# Mutating a minibinder against a DUF3304 domain-containing protein

The target is a DUF3304 domain-containing protein from the Telluria group.

Target sequence: MAMKRIHEVWLRWCLFVVVGLSLTACEPEITHIELCGLNYTSNHIGFFVNGAAGADITPHAGGGGFVCCVGLPKRWRKGLQVTVRWRDDEQHPDVWKEKIVEVPRYEPSDIGFFAVHFYPDDSIKVLVTTKMAGYPGYPYPRPPKE

Starting binder sequence: NDEDVIPAHRIQAGGSAEEFERAMRRRRRRLEEQLRRIPPGNRRGRAEVEIRLESLDRLERIFRKQFREHLLA

Predicted starting complex, target first:
């Protein structure tokens, strides 16, 4: 009773786990959106997000321009992150900085473009948004002119 | 690619809106021409261009809405 029935129950559990893991391994749908950066620093900035190049950004500028594209899931999930690489492309062009940055929750209706905010203390904030900086409800101020 | 950059921050100066619209038309024209040159059987190659066209359409809708609701009011 004990050993053979326990083995059969264990095998059934293993089968459920394998099937369950296979169902949870579904590939997420990906959307490709425009990428821009906002520069709150006194440096010229060149940057990448997950290997996608952004347009270079002059000091204290909101948006060096939109470049296609960075890939993001159509549905946000907890723990969603991107890797941001950037440099001072005038003064220290050979020195790259890198951070893994958490992407704030977004709904499908928020999916417009991906904005990266660069600060003097090397902190990075990212946003999936349909709003330009300065539009009501944008969570960050426009880069000040100095 | 400078031709692939659509200027963002000059939109509030009025001239940026015209420059932005011209840049969008240039990118659309280029992508549509690329799509015409890609054979129908090359589904992956066509899909890559169609992704860029979809992104451009989305960006255009965003700017049109914000011009009406914020910058033109």
């Amino acid at each position: 009773m004990a050993m053979k029935r326990i083995h059969e129950v264990w095998l059934r559990w293993c089968l459920f786990v394998v099937v369950g893991l296979s169902l949870t391994a579904c590939e997420p749908e990906i959307t490709h959106i425009e990428l821009c950066g906002l520069n709150y620093t006194s440096n010229h900035i060149g940057f990448f997000v997950n290997g996608a190049a952004g347009a270079d950004i002059t000091p204290h500028a909101g948006g060096g321009g939109f470049v296609c594209c960075v890939g993001l899931p159509k549905r946000w999930r907890k723990g969603l992150q991107v890797t941001v690489r950037w440099r001072d492309d005038e003064q220290h062009p050979d020195v790259w900085k890198e951070k893994i940055v958490e992407v704030p929750r977004y709904e499908p209706s928020d999916i417009g473009f991906f904005a990266v905010h660069f600060y003097p203390d090397d902190s990075i904030k990212v946003l999936v948004t349909t709003k330009m900086a300065g539009y009501p409800g944008y969570p960050y101020p426009r880069p000040p002119k100095e | 690619n400078d031709e692939d950059v659509i200027p963002a921050h000059r939109i509030q100066a009025g001239g940026s809106a015209e420059e932005f619209e011209r840049a969008m038309r240039r990118r659309r024209r280029r992508l549509e021409e690329q799509l015409r040159r890609i054979p129908p059987g090359n589904r992956r190659g066509r899909a890559e261009v169609e992704i860029r066209l979809e992104s451009l359409d989305r960006l255009e809708r965003i700017f049109r809405k914000q011009f009406r609701e914020h910058l033109l009011a």

All structures and outcomes here come from computational predictions, and none is measured.

## 1. Phe20 to Leu

Mutating Phe20 to Leu in the binder's second helix leaves predicted binding unchanged, so the starting design remains the reference. The ring rests against target Phe66, whereas leucine makes no lasting contact. This aromatic pairing appears dispensable.

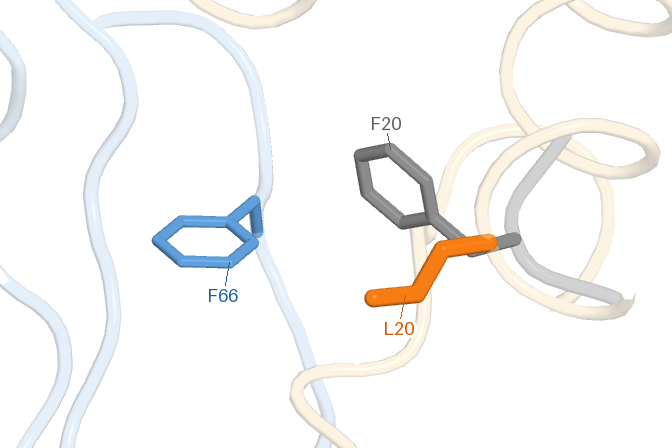
Phe20 to Leu beside target Phe66, with the old side chain in gray, the new one in orange and the target in blue. Only one of the repeated predictions is pictured each time, with dashes for its possible hydrogen bonds; the text counts only contacts that most of the models share.

## 2. Val5 to Ser

Predicted affinity holds steady with Val5 to Ser, which is not kept. In the binder's opening loop, valine lies against target Ala55 and Gly65. Serine gives up both, suggesting that this small hydrophobic contact contributes little.

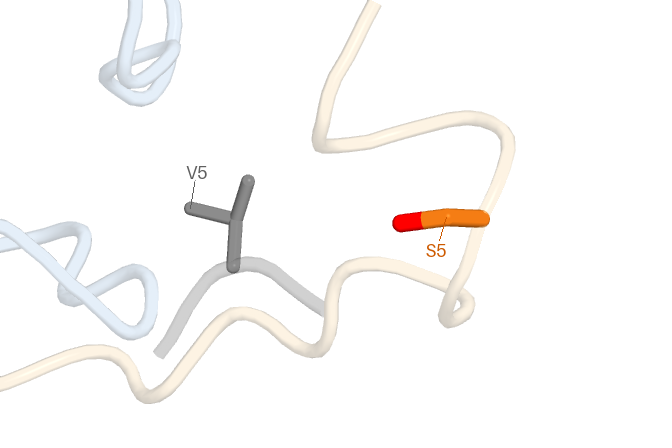
Val5 to Ser, with the old binder overlaid on the new pose and no target residue near enough to draw.

## 3. His9 to Tyr and Ala13 to Glu

With His9 to Tyr and Ala13 to Glu in the first helix, predicted affinity rises, and this mutant becomes the reference. Histidine only grazes target Gly62 and Gly63, while the larger tyrosine ring settles against Leu38, Gly62, Met132 and Ala133, a largely nonpolar patch. Glutamate hydrogen bonds to the backbone of target Gly62, where alanine has no stable partner. Either mutation, or both, could account for the gain.

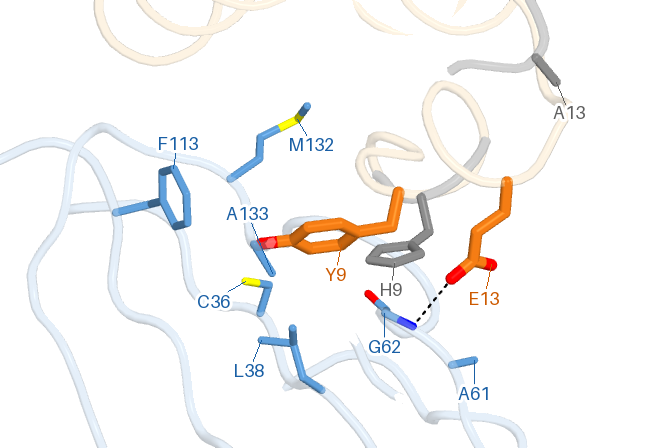
His9 to Tyr and Ala13 to Glu, with target residues including Leu38, Gly62, Met132 and Ala133.

## 4. Leu56 to His

Leu56 to His, in the third helix, improves predicted binding and joins the reference. Both side chains merely brush target Glu34, so local contacts do not explain the result. The benefit may be indirect: binder Glu13 gains a salt bridge to target Arg142 and binder His70 meets target Tyr135, although binder Arg27 loses its hydrogen bond to the backbone of target Phe66.

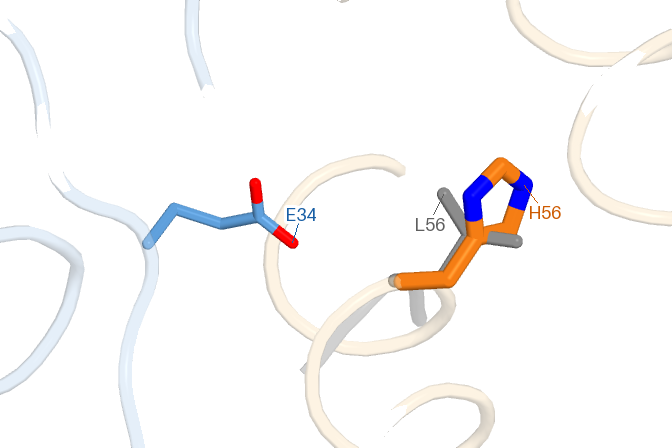
Leu56 to His beside target Glu34.

## 5. Arg52 to Tyr and Phe63 to Trp

The third-helix mutant combining Arg52 to Tyr and Phe63 to Trp is expected to be a much weaker binder and is dropped. Tyrosine preserves arginine's contact with target Cys68. Tryptophan keeps phenylalanine's target neighbours, Phe66, Phe113 and Met132, and adds a hydrogen bond to the Thr130 backbone. However, the binder moves on the target, and its Val5 loses contact. The bulkier rings may not fit the original arrangement, though their effects cannot be separated.

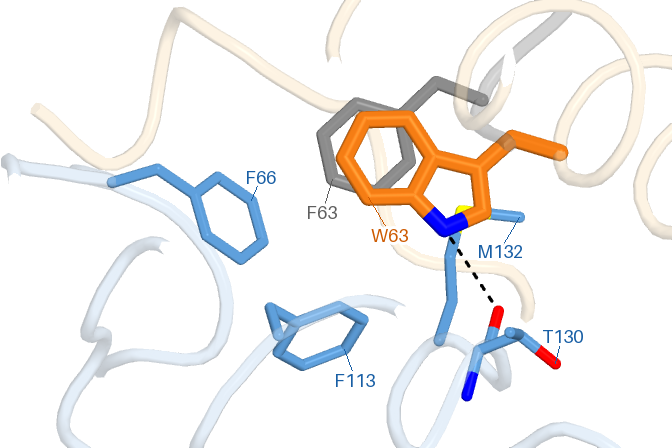
Phe63 to Trp among target Phe66, Phe113, Thr130 and Met132.

## 6. Ser55 to Ala

Ser55 to Ala has a neutral predicted effect, and the reference stands. This third-helix position trades a hydrogen bond to target Glu34 for nonpolar contact with target Ile33. Either the hydroxyl matters little or the new packing compensates.

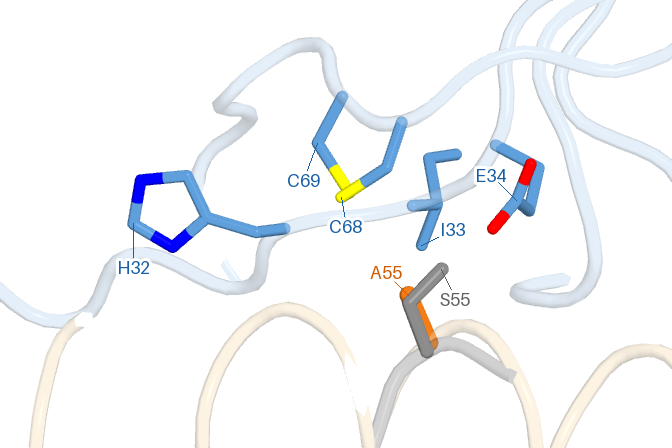
Ser55 to Ala near target His32, Ile33 and Glu34.

## 7. Arg27 to Lys

Predicted affinity falls with Arg27 to Lys in the second helix, so arginine stays. Both residues form a salt bridge with target Glu34, and the contacts offer no clear explanation. Arginine's longer reach and broad guanidinium group may engage the carboxylate better than lysine's amine does.

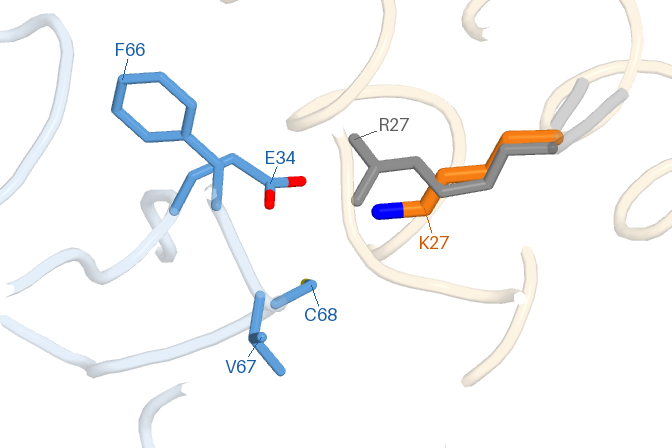
Arg27 to Lys with target Glu34, Phe66, Val67 and Cys68.

## 8. Asp4 to Asn

After Asp4 to Asn, predicted binding is unchanged, and the mutation is set aside. Either loop residue only skims target Phe66 and Val67, so the negative charge seems unimportant here.

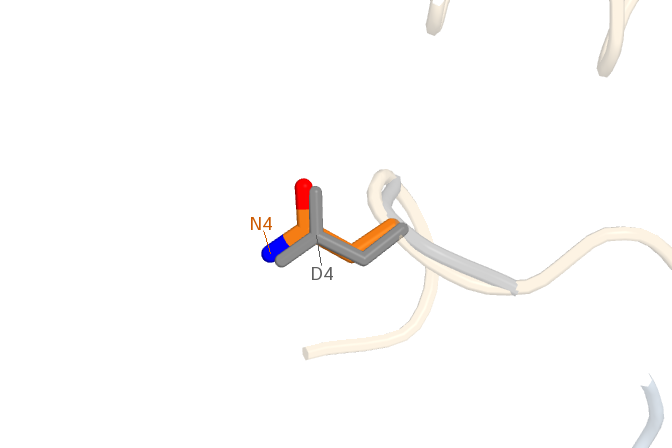
Asp4 to Asn, with no target residue close enough to show.

## 9. Val5 to Thr

Val5 to Thr makes no appreciable difference to predicted affinity and is not adopted. Threonine, branched like valine but more polar, stays against target Gly65 and Val67 while losing Ala55. As with serine, the position appears tolerant.

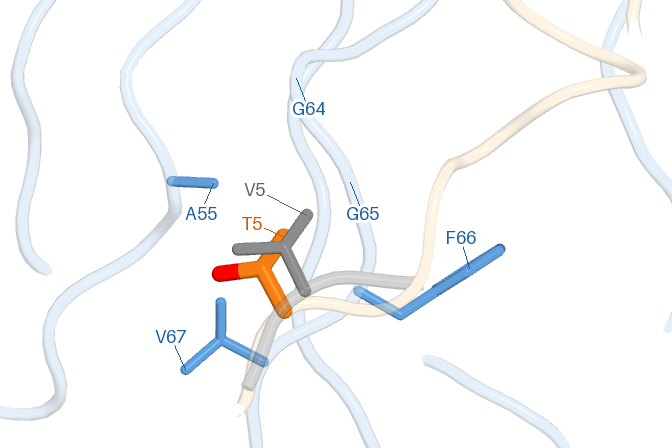
Val5 to Thr near target Ala55, Gly65 and Val67.

## 10. Glu48 to Arg

Reversing a third-helix charge with Glu48 to Arg leaves predicted affinity level and the reference as it is. Neither side chain engages the target consistently, which probably explains the indifference.

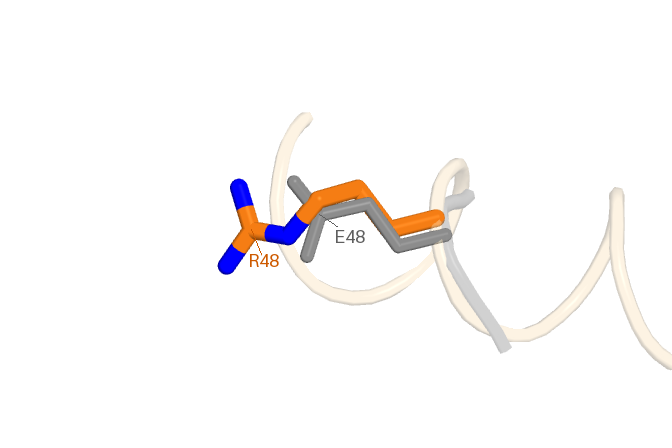
Glu48 to Arg, with no target residue within drawing range.

## 11. Ile62 to Gln and Phe67 to Leu

Ile62 to Gln and Phe67 to Leu, both in the third helix, sharply decrease predicted affinity as a pair and are discarded. Isoleucine sits against target Gly112 and Thr130, but polar glutamine retains only Thr130. Leucine loses phenylalanine's contact with target Met132. Farther away, binder Ile6 switches its backbone hydrogen bond from target Phe66 to Gly64. Reduced hydrophobic packing may unsettle the wider interface, but neither mutation can be singled out.

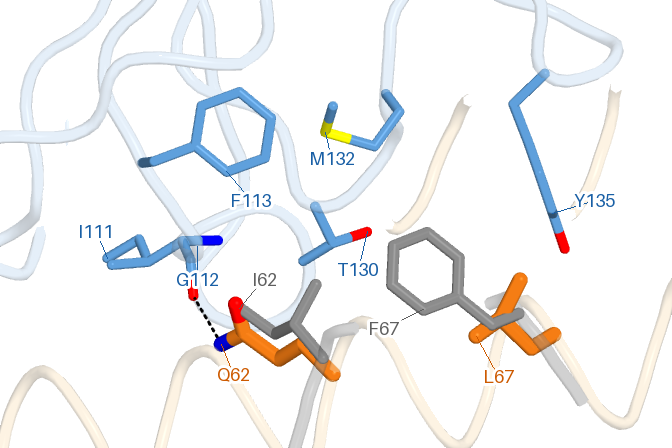
Ile62 to Gln and Phe67 to Leu, with target residues including Gly112, Thr130 and Met132.

## 12. Ile6 to Glu and Phe67 to Leu

For Ile6 to Glu with Phe67 to Leu, the predicted effect is strongly negative, and neither is kept. The loop's backbone hydrogen bond to target Phe66 disappears as glutamate instead lies against target Gly64 and bonds to the Gly65 backbone. Leucine again fails to hold target Met132. Phe67 to Leu is a suspect in both double mutants, but so is the disturbed loop pairing.

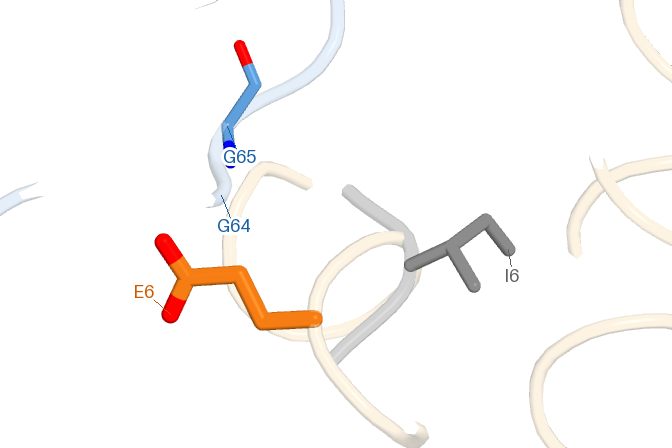
Ile6 to Glu near target Gly64 and Gly65, with the old binder overlaid on the new pose.

## 13. Ile6 to Met

Ile6 to Met alone greatly reduces predicted binding, so the reference keeps isoleucine. The backbone hydrogen bond to target Phe66 gives way to glancing contact with Gly65 and Phe66, and neighbouring binder Val5 loses target Ala55 and Val67. Isoleucine branches close to the backbone and favors an extended chain. It may therefore hold the loop in a pairing geometry that neither methionine nor glutamate supports.

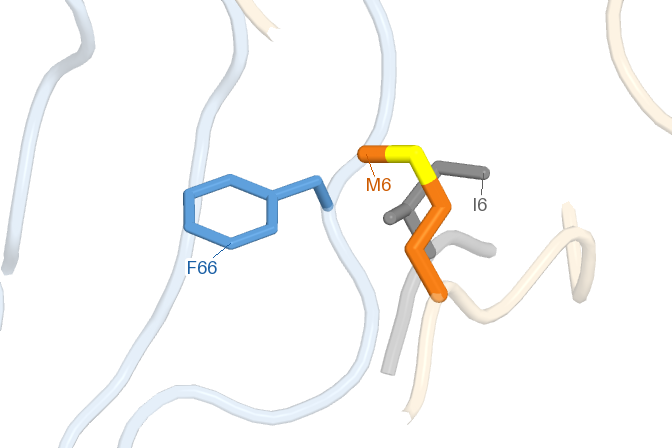
Ile6 to Met beside target Phe66.

## 14. Ile51 to Met

Predicted affinity is about the same with Ile51 to Met, which is not carried forward. Methionine maintains this third-helix position's contact with target His32 and also reaches Cys69. An added contact need not bring a predicted gain.

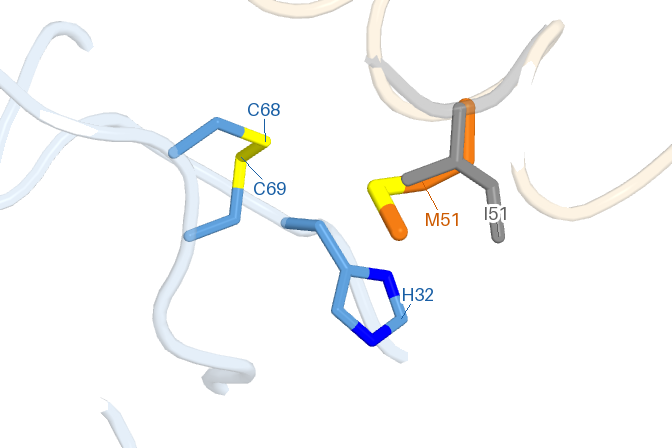
Ile51 to Met with target His32, Cys68 and Cys69.

## 15. Gln12 to Trp and His56 to Arg

The mutant carrying Gln12 to Trp and His56 to Arg is expected to be a weaker binder, and the reference holds. In the first helix, glutamine contacts target Met132 and hydrogen bonds to Arg142 and the Ala133 backbone. Tryptophan retains only Met132. Arginine, like histidine, stays at the fringe of target Glu34. Losing glutamine's bonds without new packing could be the cost, but replacing the beneficial His56 could be too.

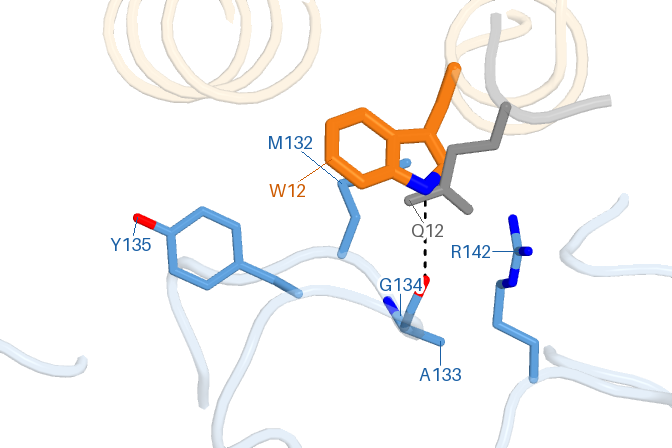
Gln12 to Trp near target Met132, Ala133, Tyr135 and Arg142.

## 16. Arg27 to His

With Arg27 to His, predicted affinity falls steeply, and the mutation is rejected. Histidine is shorter and mostly neutral, and the salt bridge to target Glu34 vanishes. Alongside the milder loss with lysine, this suggests that both charge and side-chain geometry matter.

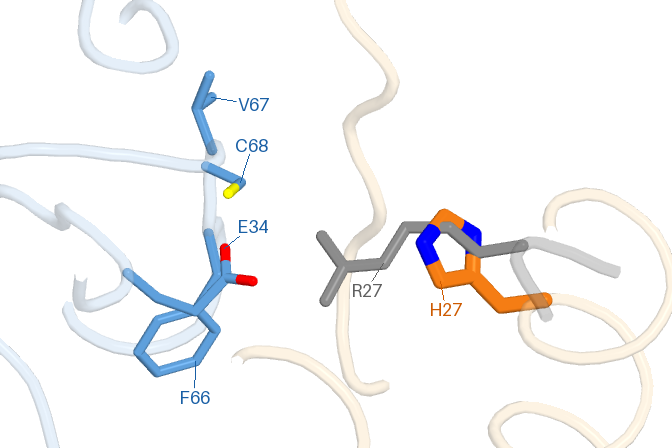
Arg27 to His with target Glu34, Phe66, Val67 and Cys68.

## 17. Gln12 to Met

Gln12 to Met increases predicted affinity and enters the reference. Methionine gives up glutamine's hydrogen bonds to target Ala133 and Arg142, but keeps Met132 and adds Tyr135. Elsewhere, binder Glu13 forms a salt bridge with target Lys145, and binder Leu59 meets target Phe113. A flexible nonpolar chain plausibly fits against both Met132 and Tyr135 more readily than glutamine or rigid tryptophan.

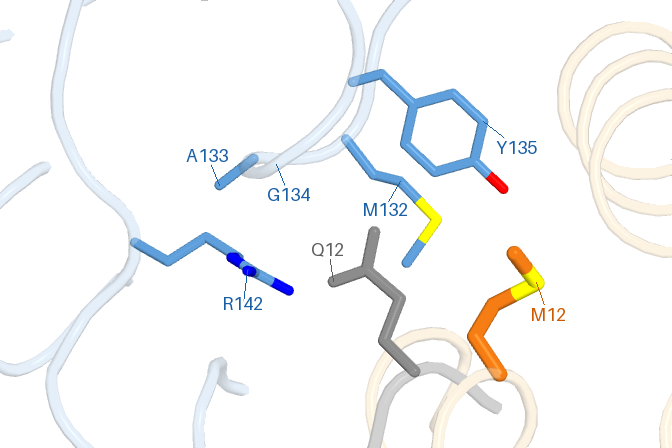
Gln12 to Met near target Met132, Ala133, Tyr135 and Arg142.

## The final design

The best design carries His9 to Tyr, Gln12 to Met, Ala13 to Glu and Leu56 to His. It is expected to be a much stronger binder than the starting design, and its interface is modelled with confidence.

Final binder sequence: NDEDVIPAYRIMEGGSAEEFERAMRRRRRRLEEQLRRIPPGNRRGRAEVEIRLESHDRLERIFRKQFREHLLA

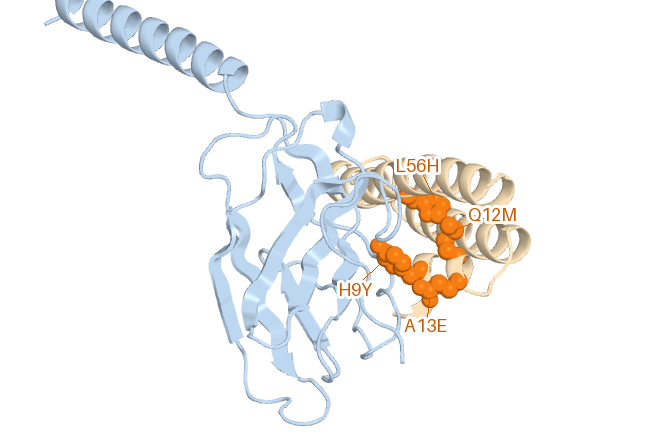
The final complex, with the target in pale blue, the binder in pale orange and side chains that differ from the start as orange spheres.

## What the predictions favor

The predictions favor preserving two binder anchors: Ile6, whose backbone pairs with target Phe66, and Arg27, which forms a salt bridge with target Glu34. In the first helix, they favor flexible, nonpolar Met12 against target Met132 and Tyr135. Aromatic Tyr9 near target Met132 and Ala133 and acidic Glu13 near target Lys145 are supported as a pair. In the third helix, they favor retaining hydrophobic Ile62, Phe63 and Phe67, though this evidence comes only from double mutants. Ile62 covers target Gly112 and Thr130, while Phe63 sits among target Phe66, Phe113 and Met132. Binder His56 is preferred to leucine despite little direct contact.

Binder positions 4, 5, 20, 48, 51 and 55 tolerate the substitutions tried. The predictions argue against shortening Arg27, replacing Ile6 with a long flexible side chain, or placing bulkier rings at positions 52 and 63 together. They also disfavor combining Trp12 with Arg56, or polar Gln62 with the smaller Leu67.